Interviewer: The target is large ribosomal subunit protein uL24. All structures and binding effects discussed here are computed, not measured.

Target sequence: MAQRIKVGDEVIVISGVDKGKRGKVTRVLLDKNRVVVEGVNQVKRHLKATQAGPGGILEVEAPLSASNVMPVDPETGKPTRIKFQTKDGKKERIAKSGAALPTPQE

Starting nanobody, numbered sequentially along its chain: ELQLVESGGGLVQAGGSLTVSCAASGFIISRYTTHWSRQAPGKERELVATISSSGRTNYADTVKGRFTISRDNAKNTLYLQMNSLKPEDTAMYYCARVMADDGITFYWGQGTQVTVSG

Structure prediction before any mutation:
């Protein structure tokens, strides 16, 4: 199955407590269908000092379901469904506007 | 292969300043929460400063206003600027990256010693 959301995509959260927030995808967890998005789903962890780690408070961006985000159409700036096309021998993700989503090199 | 290599530690007088660096390889530093932690002799390791992928920072109360965590994404390097140093800041300073999505396990560097005299 072709990958809908890739690292580097700008996405908008479409459900849940962070609905409406935008950010770039920093990680994709393919086998769990989850993504990590800059500035989204921030949680605080209260760590006790142990052999495994330091004591203190750590804030992380926790993964969220890929079903809860939509890519941003690069032409319109709005959330978009995508389709997959082969164009000039290359597979592309195409937004509703017809614009191709950039493929992150990372 | 994931590596974190700290440098820039040394001896400094109380009231002085020092910057420590952490060169990261094998991952892109801006995609993960990273932190500096320290461990003084006879004490448990403690978080000093954290920076998220979006650039949000947090500091331990004992260093707030004196220390600044930052990163240079082009160099894939994490920094800790330490100002107004006190003898109580003497410790081995470690950089780390979160390992698991739960934020409770880490990849660690080997550490760099900071010693504050006076």
């Amino acid at each position: 199955m072709a990958q809908r959301i890739k690292v580097g995509d700008e996405v908008i959260v479409i459900s849940g407590v962070d609905k409406g927030k935008r950010g770039k995808v920093t990680r994709v967890l393919l086998d769990k269908n989850r993504v990590v998005v800059e500035g989204v789903n921030q949680v605080k962890r209260h760590l006790k000092a142990t052999q495994a780690g330091p004591g203190g408070i750590l804030e992380v961006e926790a993964p969220l379901s890929a079903s809860n985000v939509m890519p941003v159409d690069p032409e319109t700036g709005k959330p978009t469904r995508i389709k997959f096309q082969t164009k000039d021998g290359k597979k592309e993700r195409i937004a509703k506007s017809g614009a191709a989503l950039p493929t992150p090199q990372e | 292969e994931l590596q974190l290599v700290e440098s820039g530690g040394g001896l400094v007088q109380a009231g002085g300043s020092l910057t420590v660096s952490c060169a990261a390889s094998g991952f892109i530093i801006s995609r993960y929460t990273t932190h500096w932690s320290r461990q003084a002799p006879g004490k448990e390791r403690e978080l000093v400063a954290t920076i998220s992928s979006s650039g949000r920072t947090n500091y331990a109360d004992t260093v707030k206003g004196r220390f600044t965590i930052s990163r240079d994404n082009a160099k894939n390097t994490l920094y800790l600027q330490m100002n107004s140093l006190k003898p109580e800041d003497t410790a081995m300073y470690y950089c780390a990256r979160v390992m698991a999505d739960d934020g409770i396990t880490f990849y660690w560097g080997q550490g760099t010693q900071v010693t504050v005299s006076g």

The first trial is I104F in the binder. What happens?

Designer: I104, in CDR3, rests against target L47. With phenylalanine the modelled interface improves, and this variant becomes the parent sequence. The ring reaches target R45, L47, L58 and V60, probably filling a largely hydrophobic patch that isoleucine only partly covers.

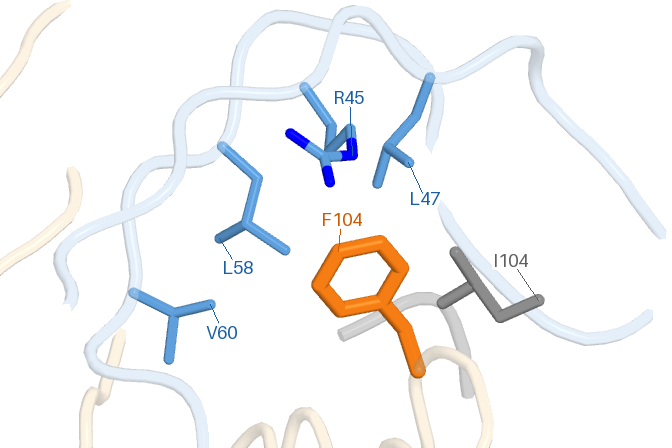
I104F beside target R45, L47, L58 and V60, with the old side chain gray, the new one orange and target residues blue. Dashes in these pictures mark polar contacts in a single prediction; some don't hold up in repeat predictions, and the text doesn't count them.

Interviewer: What about T33W, in CDR1?

Designer: T33 sits against target V60. The variant ranks worse. Tryptophan spans target E59, V60 and E61 and hydrogen-bonds to E61, but binder R31, S53 and N58 lose polar interactions, suggesting that its bulk unsettles its neighbors.

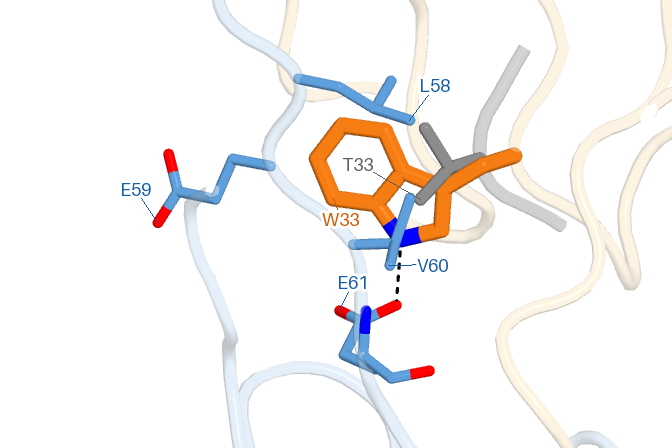
T33W with target L58, E59, V60 and E61.

Interviewer: And I28L/T33I?

Designer: I28 touches target E106, and T33 target V60. The pair is computed to be strongly unfavorable. I33 keeps its contact, while L28 finds no steady partner. Losing that contact or threonine's hydroxyl could matter, but the effects aren't separated.

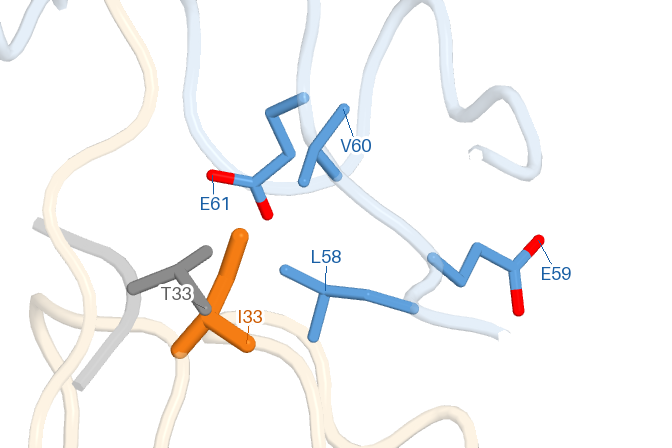
T33I with target L58, E59, V60 and E61.

Interviewer: How does S53N/D101Y fare?

Designer: S53, in CDR2, hydrogen-bonds to target E61, and D101, in CDR3, forms a salt bridge with target R27. This ranks far worse. No reliable binding arrangement emerges, so blaming the lost charge would be a guess.

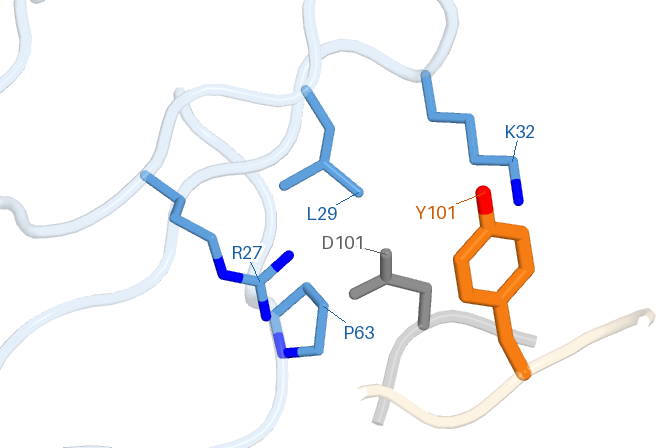
D101Y, overlaid on the parent's pose, with target R27, L29, K32 and P63.

Interviewer: What does R31G/R56S do?

Designer: R31 contacts target V7 and T26 and pairs with E106; R56 hydrogen-bonds to target Q42 and pairs with E59. The modelled interface deteriorates. Glycine only grazes target T26 and R27, and serine makes no lasting contact, so the small replacements probably surrender too much interface.

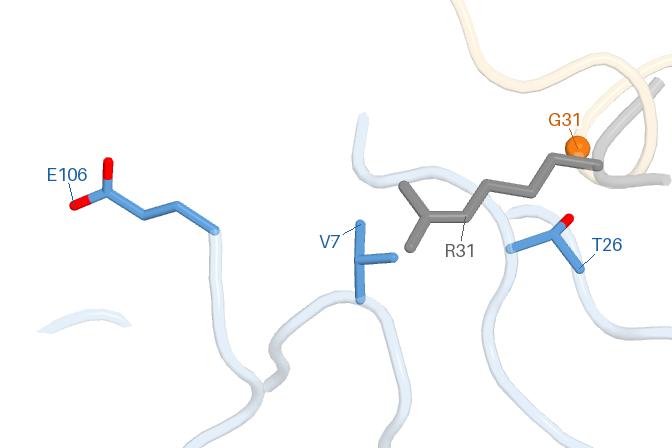
R31G with target V7, T26 and E106.

Interviewer: And R56Y alone?

Designer: It replaces the same arginine at target Q42 and E59, and the ranking is essentially unchanged, so the parent sequence stays. Tyrosine merely brushes Q42, which suggests this salt bridge is dispensable.

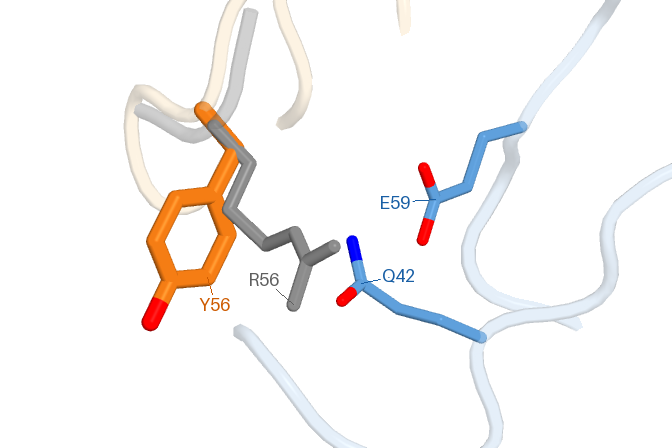
R56Y with target Q42 and E59.

Interviewer: What comes of S53I/R56S/M99D?

Designer: Beforehand, S53 bonds to target E61, R56 engages target Q42 and E59, and M99 lies against target R27. The combination is computed to be favorable and becomes the parent sequence. I53 presses against target E38 and E61, keeping its backbone hydrogen bond, while S56 and D99 make only marginal contact. Packing along the glutamates' carbon stems may help, though this trial alone cannot assign credit.

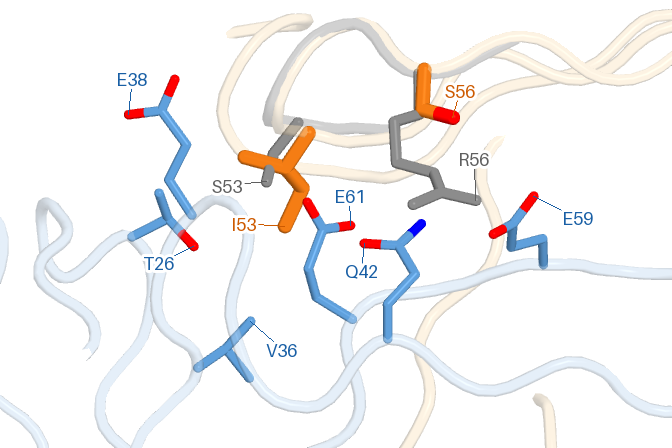
S53I/R56S with target residues including E38, Q42, E59 and E61.

Interviewer: How about V98W, in CDR3?

Designer: V98 touches target L58. The modelled interface deteriorates sharply. Tryptophan reaches target L58 and V60, but binder F104 loses L58, and binder D102 loses its salt bridge to target R34. The two rings may compete for one patch.

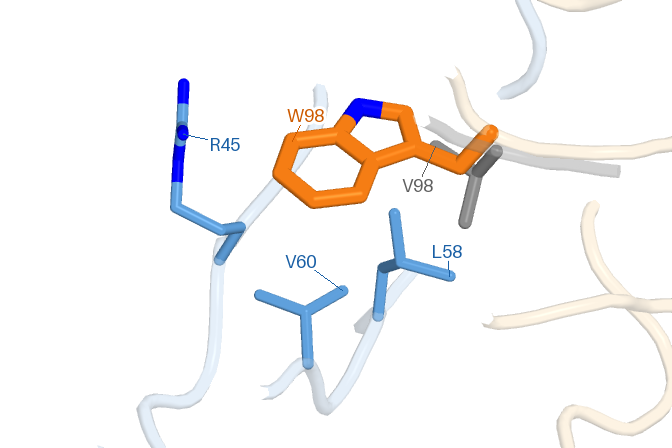
V98W with target R45, L58 and V60.

Interviewer: What happens with T33L?

Designer: Threonine still rests on target V60, and the change ranks worse. Leucine adds target L58, yet binder N58 and D102 lose polar interactions. Every larger replacement tried here accompanies a decline, so a small polar residue seems to fit best.

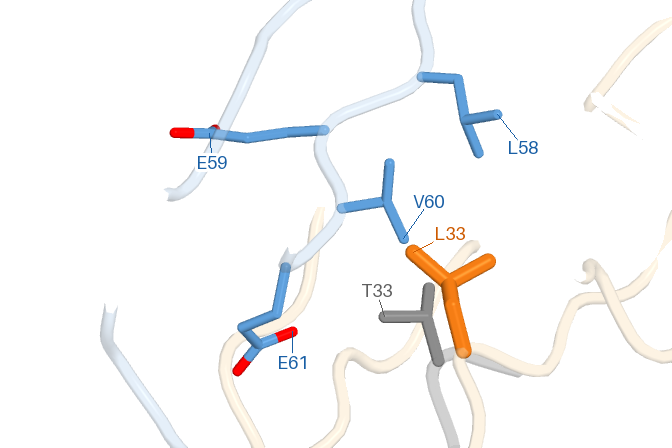
T33L with target L58, E59, V60 and E61.

Interviewer: And R31Y/S52L?

Designer: R31 contacts target T26 and pairs with E106, while S52 skims target Q42, E59 and E61. This ranks better, and both changes enter the parent sequence. Y31 lies against target V7, K24 and T26, with a backbone hydrogen bond to T26. L52 settles among target Q42, E59, V60 and E61. Broader packing at either site could explain the gain.

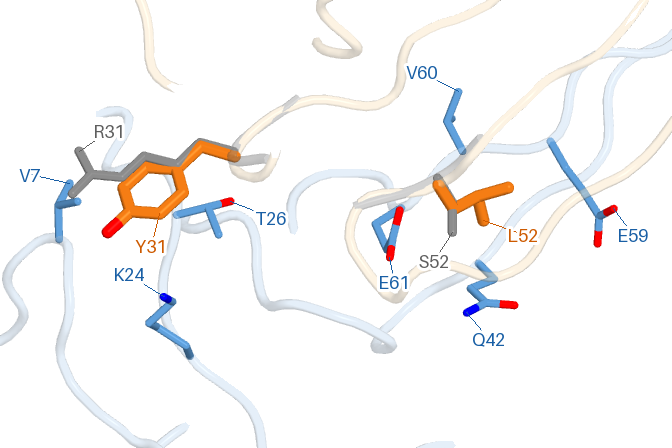
R31Y/S52L with target V7, K24, T26, Q42, E59, V60 and E61.

Interviewer: What does I53F do?

Designer: I53 sits against target E38 and E61. Phenylalanine is computed to be highly unfavorable. It keeps those contacts and reaches target T26, but binder Y31 loses its bond to T26 and its contact with target K24. The ring probably crowds that tyrosine.

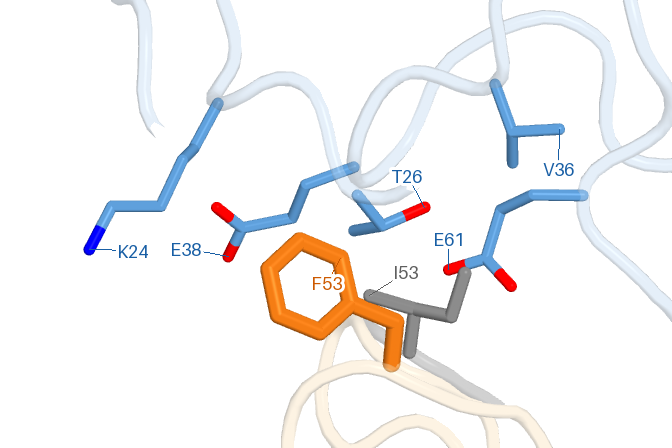
I53F with target K24, T26, V36, E38 and E61.

Interviewer: How does S54R/S56T compare?

Designer: S54's backbone bonds to target E61, and S56 grazes target Q42. The variant ranks about level and isn't kept. R54 retains the bond and adds target E38 and G39, while T56 has no steady partner. The extra contacts bring no evident benefit.

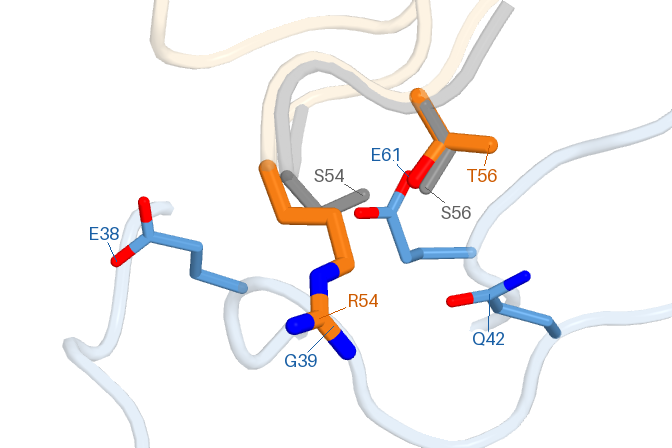
S54R/S56T with target E38, G39, Q42 and E61.

Interviewer: What about Y31L/I53Y/F104S?

Designer: Y31 covers target V7, K24 and T26, I53 meets target E38 and E61, and F104 fills the patch around target L47. The variant ranks far worse. Its placement is too uncertain to read contacts, but disturbing three packing sites together is a plausible cause.

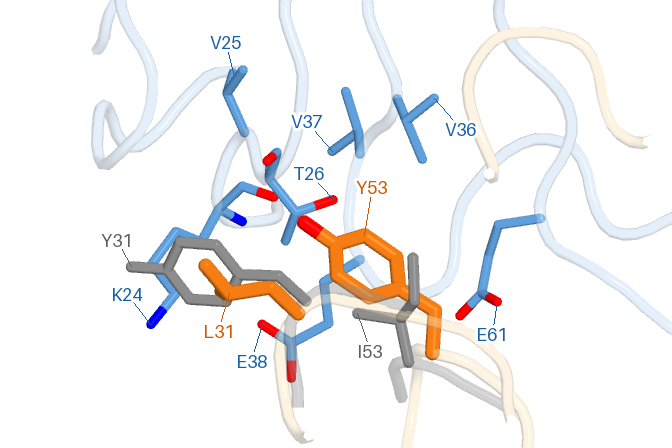
Y31L/I53Y, overlaid on the parent's pose, with target residues including K24, T26, E38 and E61.

Interviewer: And I53S by itself?

Designer: This takes isoleucine away from target E38 and E61, and the modelled interface deteriorates. Serine regains a side-chain hydrogen bond to E61 but gives up the packing. The comparison isolates isoleucine's benefit and suggests that its shape is worth more than that bond.

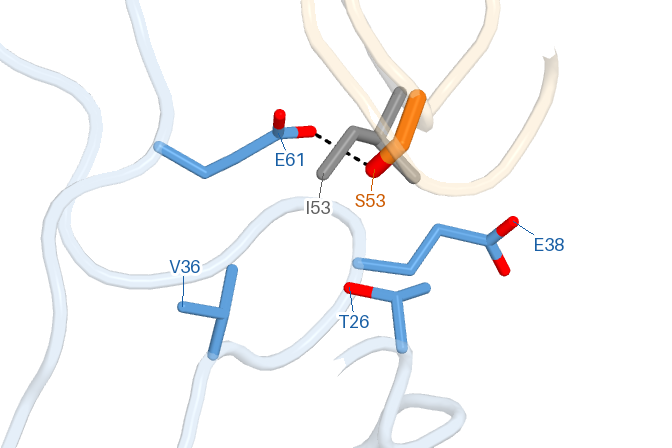
I53S with target T26, V36, E38 and E61.

Interviewer: What happens with N58L, in CDR2?

Designer: N58 touches and hydrogen-bonds to target E59. The change is computed to be roughly neutral and is set aside. Leucine contacts target I57 instead, perhaps an even trade of polar for hydrophobic contact.

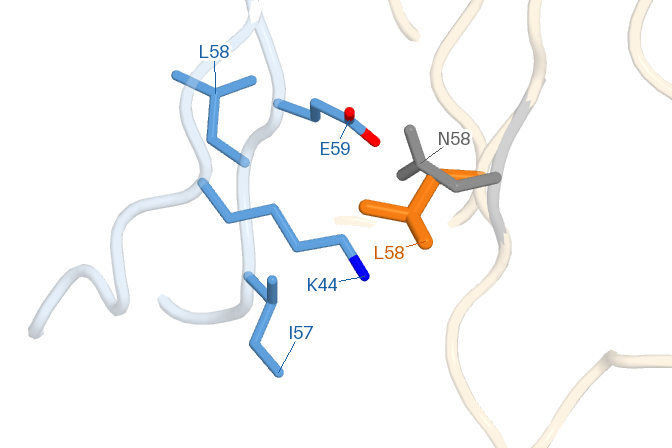
N58L with target K44, I57, L58 and E59.

Interviewer: How about D99E?

Designer: D99 lies against target R27. The ranking holds about steady, so aspartate stays. Glutamate offers the same charge and contact, and its added length seems unimportant.

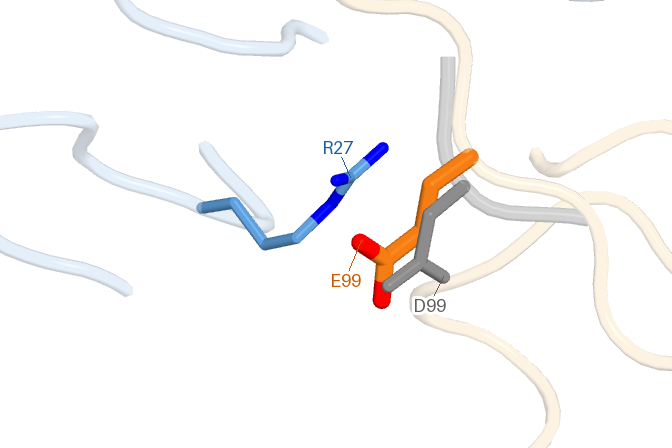
D99E with target R27.

Interviewer: And N58R?

Designer: Again this replaces the asparagine bonded to target E59. The modelled interface is about as good as before, and the parent sequence stands. Arginine forms a salt bridge with E59, possibly offset as binder L47 loses target I57 and binder F104 loses target V60.

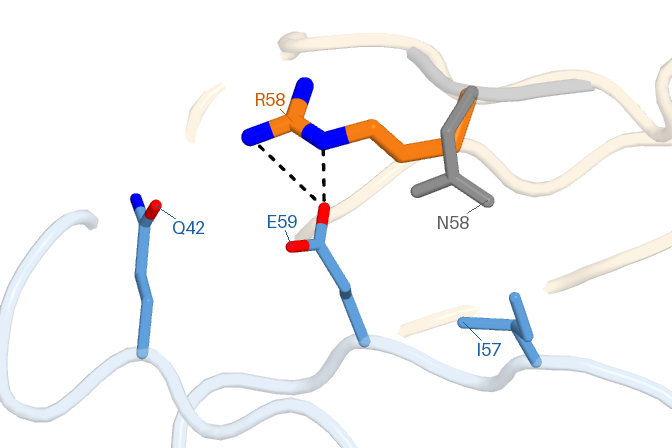
N58R with target Q42, I57 and E59.

Interviewer: What does I53N do?

Designer: Isoleucine leans on target E38 and E61, and replacing it is computed to be unfavorable. Asparagine hydrogen-bonds to target T26 and E61 but leaves E38. As with serine, polar bonds apparently fail to replace the aliphatic fit.

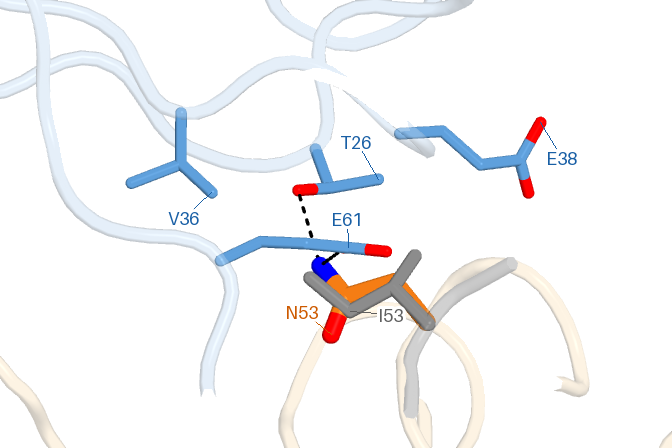
I53N with target T26, V36, E38 and E61.

Interviewer: How does Y31R/L52S/T105I fare?

Designer: Y31 covers target V7, K24 and T26, L52 contacts target Q42 and E59 through E61, and T105 has no steady partner. This ranks worse. R31 touches target T26 and pairs with E106, S52 makes only glancing contact, and I105 stays unengaged. That supports the value of Y31 and L52 together, although an effect of T105I can't be excluded.

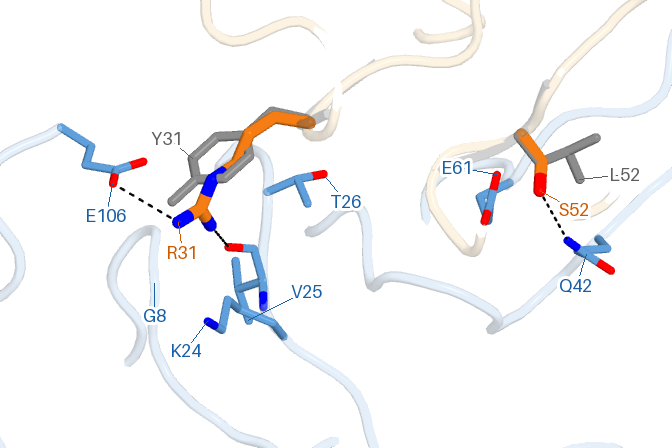
Y31R/L52S with target residues including K24, T26, Q42, E61 and E106.

Interviewer: Which design ranks best overall?

Designer: The one carrying R31Y/S52L/S53I/R56S/M99D/I104F. It ranks far better than the start, and its interface is predicted with confidence.

Its sequence: ELQLVESGGGLVQAGGSLTVSCAASGFIISYYTTHWSRQAPGKERELVATILISGSTNYADTVKGRFTISRDNAKNTLYLQMNSLKPEDTAMYYCARVDADDGFTFYWGQGTQVTVSG

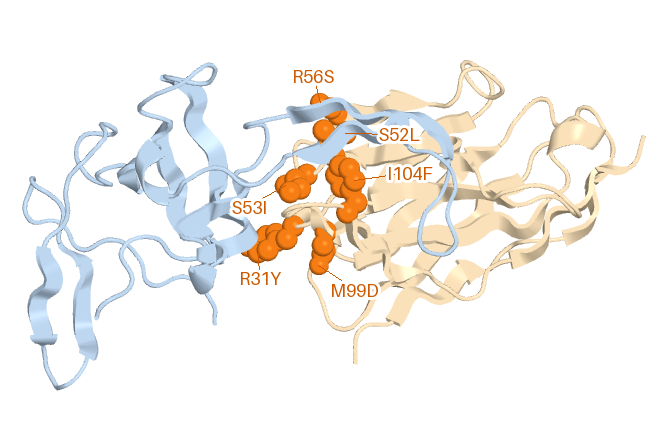
The final complex, with the target pale blue, the binder pale orange and side chains that differ from the start as orange spheres.

Interviewer: So what does this target want from a binder?

Designer: The predictions favor well-fitted packing: phenylalanine at binder position 104 against target R45, L47, L58 and V60, and isoleucine at 53 against target E38 and E61. They also favor, as a pair, aromatic Y31 near target T26 and aliphatic L52 near target V60.

Around these, binder R45, L47, F106 and W108 hold the target stretch from A52 to L58, and acidic D101 and D102 meet the basic patch of target K32 and R34, though none is varied alone. Binder positions 54, 56, 58 and 99 look tolerant.

The predictions favor keeping a small threonine at 33 and a compact valine at 98. They argue against aromatic or small polar residues at 53, and against bulk that gains contacts at a neighbor's expense.